The target is dihydrofolate reductase.

Target sequence: MAWQNVKVVHVVAMDKNHCIGKGNALPWHISADLKHFKEITQGGVVIMGRKTLESMGRALPNRVNWVITRDINWHFDGVKIAYSIEDALNAALEDAKNTEKQALFIIGGGEIFKQTLSIADRLELTHVDLDVQGDAHYPTIPSEFHKTASEQQVDEKSGTSFEFATYKK

Starting minibinder: MTVEQLAFMIIFALVFYLDNTEDAEKGHDILLEELAKVEDLKQAQKLFFSELDILIEENPNYQEFGIAEVVEYILKKIKQ

The predicted pose of the binder on its target:
């Protein structure tokens, strides 16, 4: 069967320990990373777990928002709901075909990243130079992924160094 | 809910709604200061996003507003 070439892309910021969260919140605030995240996903399709959506507080505008949950009674304004990762991926693929990005952006949380890593085509990782004790983590980056782009920055407010890194197979 | 969580949630949303985002840190500082004075953060969240929806509806060029500008405007309105 001929398919449009829709890419599965992980988008996430993590510290030195691969920490992506603590208590359903980000343990840092870096405005440049929020802008970076917006630019990558703009006009596209995002897929996330319920906790990630709840931490954001509302659906992301100008994007198709897919949320994965087991709770059939859960709903949230402005999102599409799937009850498994496979169902989310299949349904979101149809949405992605109608976008310029031609991508499914996986934006969290840790379990969703873990379960989709084997099918990911690209990782857009922000490496934050912090050492935080958190409760949500990004999995070990598989060895077949190679860093193909790197942009080092410093957050002016906090002085924290961070890197926008692109990984491909 | 903490002041920091609500301030982040608001800035996160505004970064996605607005094209003019270079003043995000100023907006974040204003939120931290003003939300620290609020007794009911859940009500403040509801009011802020309700006013944001009105602002967007009433202003077709809303994307051109600055983050700090929107924060100041809405916080002033919900204090009334």
């Amino acid at each position: 069967m001929a398919w449009q070439n829709v890419k599965v892309v992980h988008v996430v910021a993590m510290d030195k320990n691969h920490c992506i969260g603590k208590g359903n919140a980000l343990p840092w605030h870096i405005s440049a990373d929020l802008k970076h995240f917006k630019e990558i996903t703009q006009g596209g399709v995002v897929i996330m777990g319920r906790k990630t959506l709840e931490s954001m507080g509302r659906a992301l505008p100008n994007r198709v928002n897919w949320v994965i949950t087991r709770d059939i009674n859960w709903h949230f304004d402005g999102v599409k709901i799937a009850y498994s990762i496979e169902d989310a991926l299949n349904a979101a693929l149809e949405d992605a075909k109608n976008t310029e990005k031609q991508a499914l952006f996986i934006i969290g949380g840790g379990e969703i990243f873990k379960q989709t890593l084997s099918i990911a085509d690209r990782l857009e990782l922000t490496h934050v130079d912090l050492d935080v004790q958190g409760d949500a983590h990004y999995p070990t980056i598989p060895s077949e992924f190679h860093k193909t782009a790197s942009e080092q920055q410093v957050d002016e407010k906090s002085g924290t160094s961070f890197e926008f890194a692109t990984y491909k197979k | 809910m903490t002041v920091e969580q609500l301030a982040f949630m608001i800035i996160f949303a505004l970064v996605f709604y607005l094209d003019n985002t270079e003043d995000a840190e100023k907006g974040h500082d204003i939120l931290l200061e003003e939300l620290a004075k609020v007794e009911d953060l859940k009500q403040a969240q509801k009011l802020f996003f309700s006013e944001l929806d009105i602002l967007i509806e009433e202003n077709p060029n809303y994307q051109e507003f600055g983050i700090a500008e929107v924060v100041e405007y809405i916080l002033k309105k919900i204090k009334q």

Nothing here was measured in a lab: the structures and the effect of every swap are computed predictions.

The first variant is I11→T/Y17→Q. In the binder's first helix, I11 rests against target H29, while Y17 hydrogen-bonds to target R58 and lies against it and P61. The pair is predicted to leave the binder holding the target about as tightly, so the starting design remains the parent. T11 only grazes the target and Q17 keeps just P61, but binder A13 now meets R58, which may offset the losses.

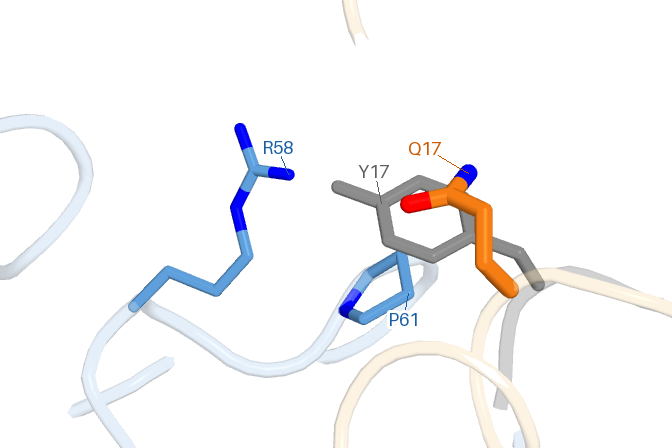
Y17→Q beside target R58 and P61, with the old side chain gray, the new one orange and target residues blue. In every panel, a dashed line is a polar contact in that particular model; only those that persist from model to model count as bonds in the text.

In F8→N/H28→R, binder F8 starts out against target L26 and L34, and H28, in the second helix, against target H29. Predicted engagement of the target intensifies, and this variant becomes the parent. N8 only brushes target L26 and H29, while R28 keeps the H29 contact. These contacts do not explain the gain, and neither swap can be credited alone.

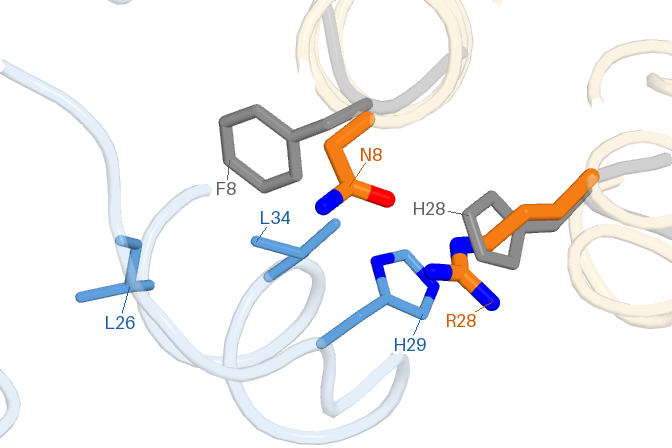
F8→N/H28→R with target L26, H29 and L34.

M9→Y/T21→E changes a methionine lying against target M56 and G57 and a loop threonine that skims target K35. Predicted affinity goes down sharply, and the parent stays. Y9 reaches target A25, S55 and M56 and hydrogen-bonds to the N24 backbone, while E21 forms a salt bridge with target K38. Binder V15 loses target K35, so the new contacts may come at the cost of how the first helix sits.

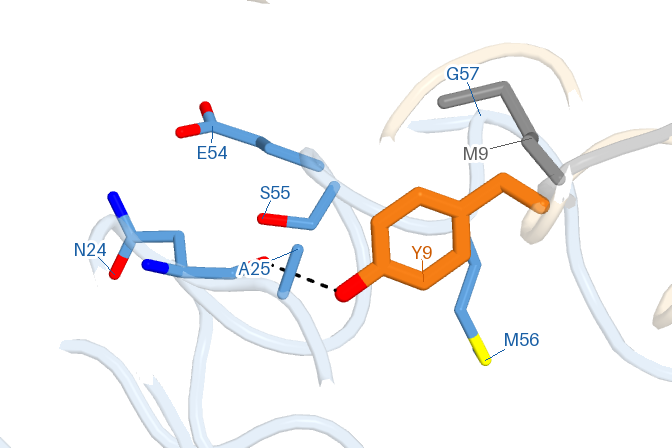
M9→Y among target N24, A25, S55, M56 and G57.

Next is F16→I/L18→F. Binder F16 nestles among target F37, K38, L60, P61 and R63, and the backbone of loop residue L18 hydrogen-bonds to K38. With both swaps in place, modelled binding falls steeply, and neither is kept. F18 retains the backbone bond and I16 adds one to K38, but I16 no longer reaches L60. A short, branched side chain may fit this site poorly, though the ring at 18 could share the blame.

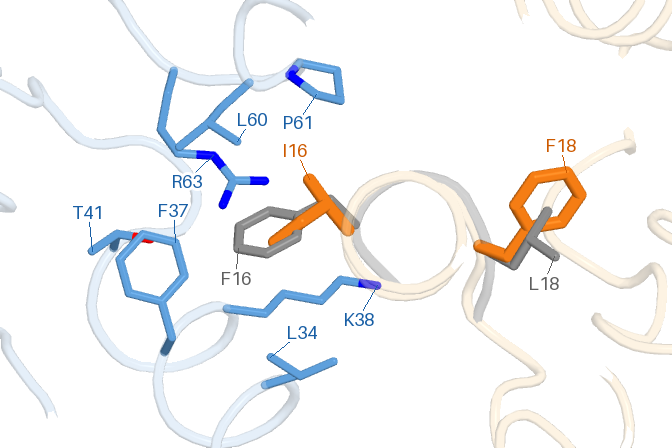
F16→I/L18→F with target F37, K38, L60, P61 and R63.

I11→N/R28→L alters two binder residues that lean on target H29. Given these swaps, binding is expected to be diminished, so the parent stands. N11 hydrogen-bonds to H29 and L28 still touches it, but binder E25 loses its own hydrogen bond to that histidine. The new bond may be a poor trade for the old arrangement.

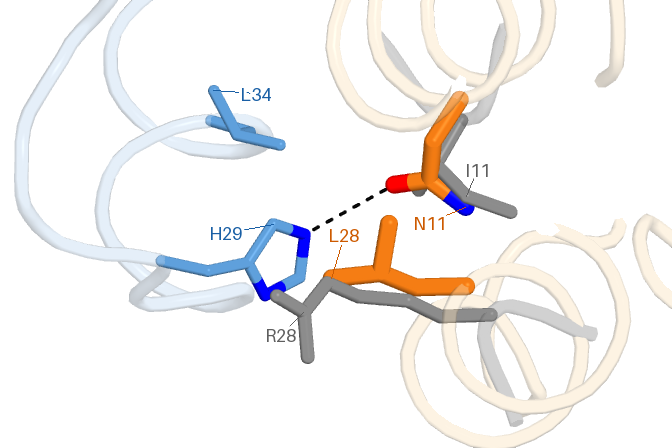
I11→N/R28→L near target H29 and L34.

I11→M changes only the isoleucine that rests on target H29. Relative to the parent, its predicted effect is to reduce binding, and it is dropped. M11 still meets H29 and binder D19 gains a salt bridge with target K38, yet the bond from binder E25 to H29 again disappears. Compact, branched isoleucine may hold the histidine in a better position for that bond.

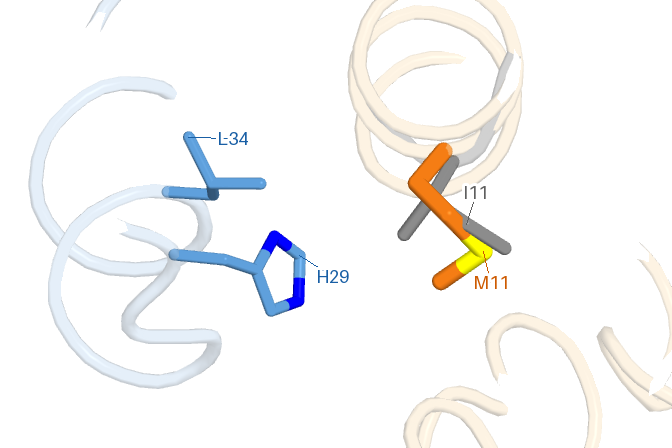
I11→M near target H29 and L34.

M9→T/A13→Y replaces the methionine on target M56 and G57 and an alanine just within reach of target R58. The model has this pair binding less tightly, and the parent is retained. Y13 lies against M56 and R58 and hydrogen-bonds to their backbones, but T9 makes no lasting contact and binder Y17 stops packing against R58. Lost hydrophobic contact at 9 and crowding at 13 are both plausible causes.

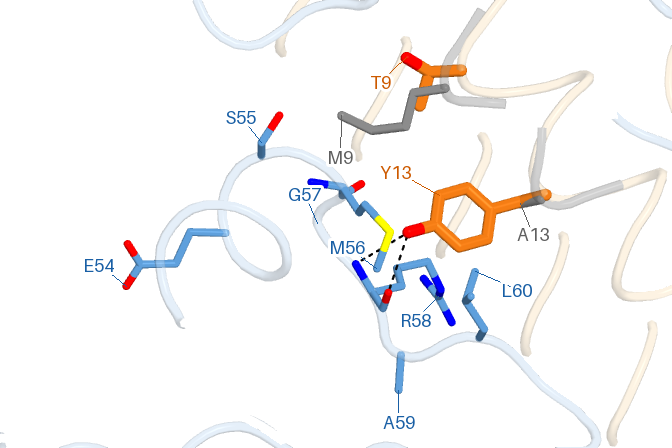
M9→T/A13→Y along target M56, G57 and R58.

In Y17→E/E25→D, the tyrosine contacts target R58 and P61, and the glutamate hydrogen-bonds to target H29 and S31 while touching K157. Computed engagement strengthens, making this the new parent. E17 forms a salt bridge with R58 and keeps P61, while binder F49 and L52 gain contacts with target G57 and R58, respectively. D25 keeps H29 and K157, gives up S31 and remains near the like-charged target D155. Charge pairing with R58 is a likely contributor, though neither swap is tested alone.

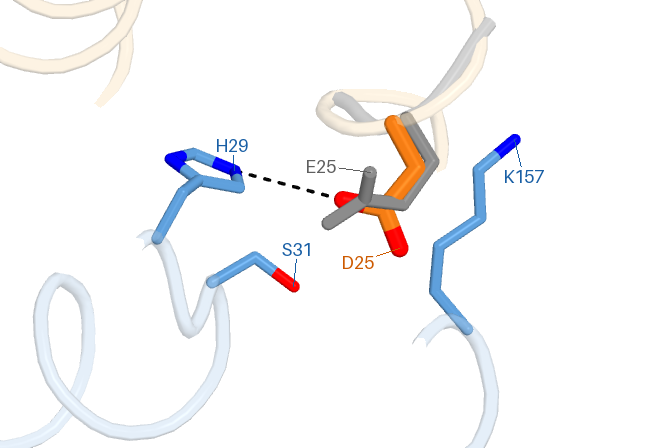
E25→D with target H29, S31 and K157.

A13→S/D29→V changes an alanine now resting on target R58 and an aspartate salt-bridged to target K157. Predicted affinity goes down, and the parent stays. S13 still touches R58, but binder L52 loses it, and V29 has no stable partner on the target. The missing salt bridge may account for much of the drop.

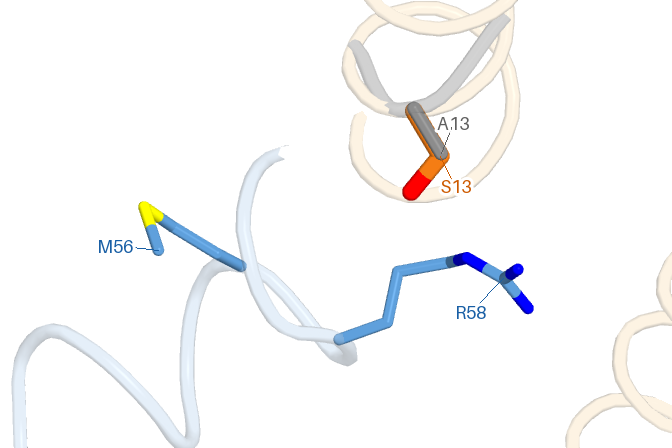
A13→S beside target M56 and R58.

D19→G/R28→N involves a loop aspartate that grazes target K38 and the arginine against target H29. With these swaps in place, predicted binding falls, and both are set aside. G19 and N28 keep much the same contacts, binder Q5 and N8 gain hydrogen bonds to the target backbone, and binder L52 leaves target R58. The contacts give no clear reason, though glycine may loosen the loop.

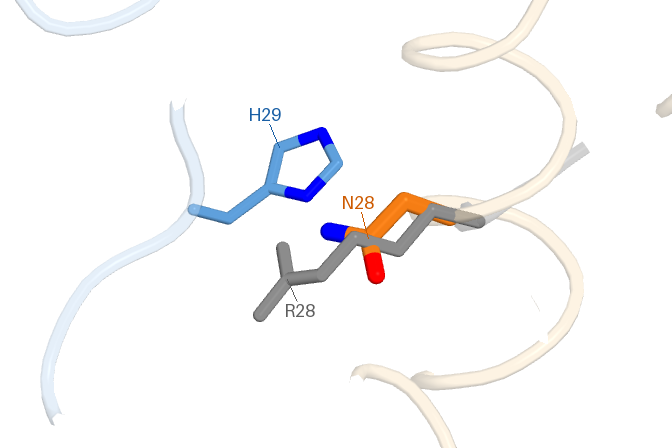
R28→N beside target H29.

In Q5→W/M9→Q, binder Q5 touches target A25, and M9 covers target M56 and G57. Given this pair, the model expects essentially unaltered binding, so the parent carries on. W5 keeps A25 and hydrogen-bonds to the backbone of target N24, while Q9 keeps M56 and bonds to the backbone of target S55. These bonds may balance the contacts that binder F49 and L52 lose with target G57 and R58.

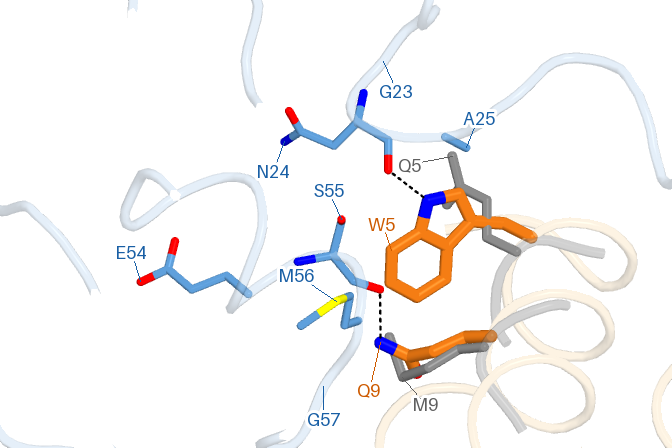
Q5→W/M9→Q with target N24, A25, S55, M56 and G57.

Q5→W/V15→M pairs the same swap beside target A25 with a change to the valine that sits on target L34 and K35 and bonds through its backbone to K38. The computed effect is to reduce binding relative to the parent, which stays. W5 lies against target N24, A25 and S55, and M15 keeps the valine's contacts. Since W5 also appears in a neutral variant, suspicion falls on the longer side chain at 15, but the contacts do not show why.

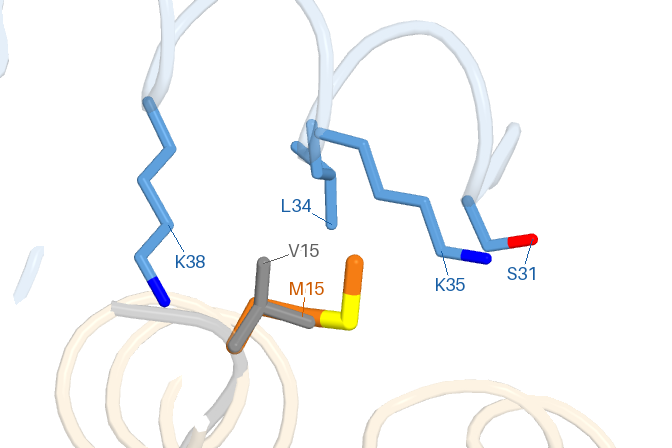
V15→M with target S31, L34, K35 and K38.

D53→H replaces a third-helix aspartate that forms a salt bridge with target R58. The swap is predicted to loosen the binder's hold and is not kept. H53 makes no persistent contact, and binder F49 and L52 lose target G57 and R58, respectively. The salt bridge probably helps hold this helix against the target loop.

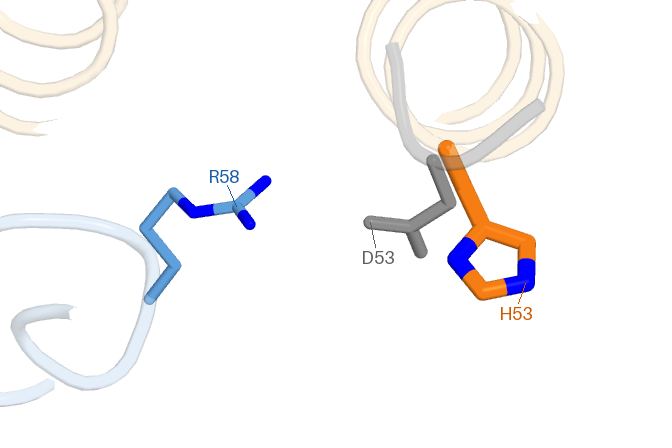
D53→H near target R58.

F16→Q changes only the phenylalanine among target F37, K38, L60, P61 and R63. Modelled engagement intensifies, and the variant becomes the parent. Q16 still lies against F37, K38, L60 and P61, and it hydrogen-bonds to R63, to the backbone of target L34 and, through its own backbone, to K38. Glutamine seems to offer the reach that isoleucine lacks while satisfying polar groups that a phenyl ring cannot.

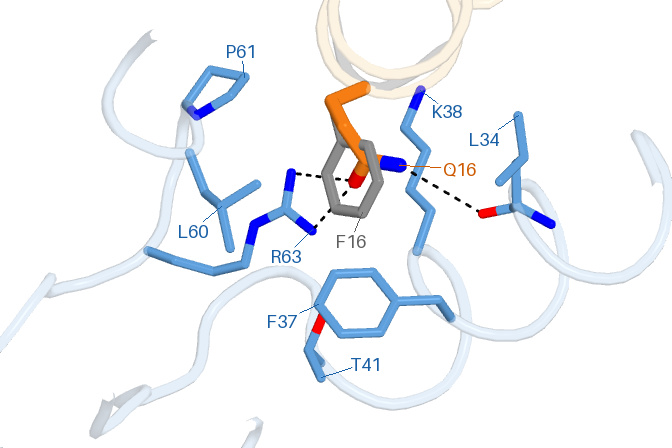
F16→Q among target L34, F37, K38, L60, P61 and R63.

V15→W/D25→K alters the valine on target L34 and K35 and the aspartate that bonds to target H29 beside K157. Predicted affinity goes down a long way, and the parent stands. W15 adds target S31, but K25 loses the H29 bond and puts a positive charge next to K157. Binder D29 loses its salt bridge to K157, and binder Q16 its packing against target K38. Repulsion and excess bulk could both contribute.

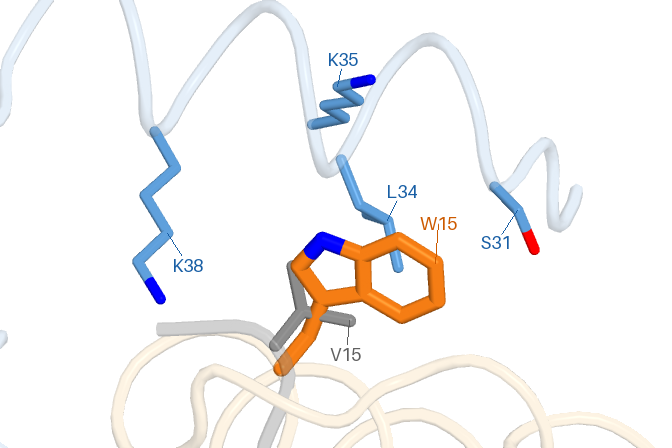
V15→W with target S31, L34, K35 and K38.

I54→K changes a third-helix residue with no regular target contact. With it in place, predicted binding stays level, and the parent is unchanged. K54 does not engage the target either, which likely explains the indifference.

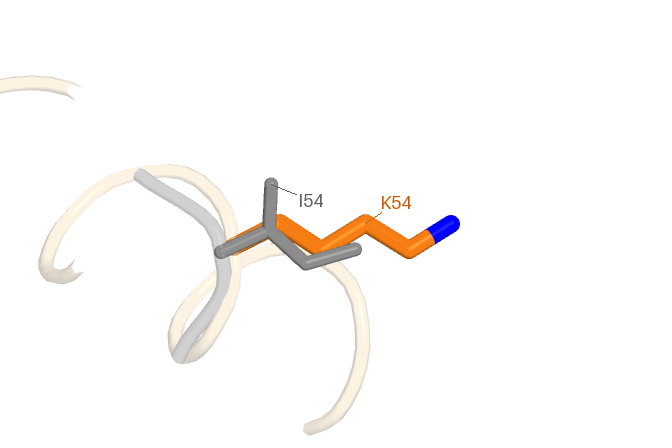
I54→K, with no target residue close enough to be drawn.

The best design overall carries F8→N/F16→Q/Y17→E/E25→D/H28→R. It is predicted to bind far better than the start, and its interface is modelled with confidence.

Final minibinder: MTVEQLANMIIFALVQELDNTEDADKGRDILLEELAKVEDLKQAQKLFFSELDILIEENPNYQEFGIAEVVEYILKKIKQ

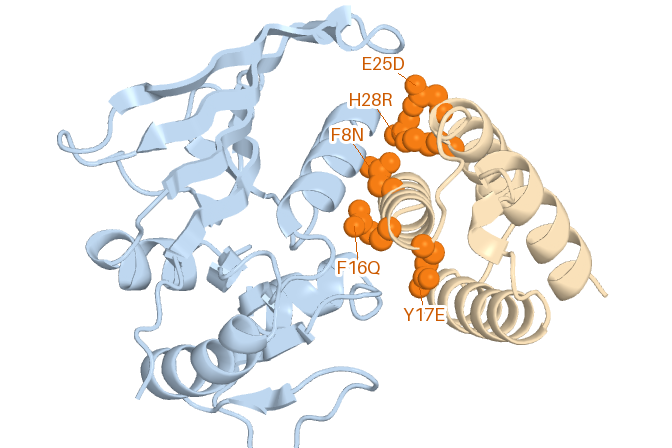
The whole final complex, with the target pale blue, the binder pale orange and the side chains that differ from the start as orange spheres.

The predictions favor a first helix with well-fitted nonpolar side chains: I11 on target H29, a small V15 on target L34 and K35, and F12, never varied here, among target L34, F37, M56 and L60. Binder position 9 appears to suit a long, unbranched side chain against M56. Position 16 does best with glutamine, which both fills its site and hydrogen-bonds there.

Around this core, the predictions favor acids facing the target's basic residues: binder E17 and D53 at R58, D29 at K157 and D25 at H29. Binder N8 and R28 are supported only as a pair, as are E17 and D25. The clearest things to avoid are methionine at 11 and loss of the acid at 53. Paired swaps also argue, less directly, against aromatic bulk at 9, 13, 15 or 18, isoleucine at 16, a positive charge at 25 and loss of the acid at 29.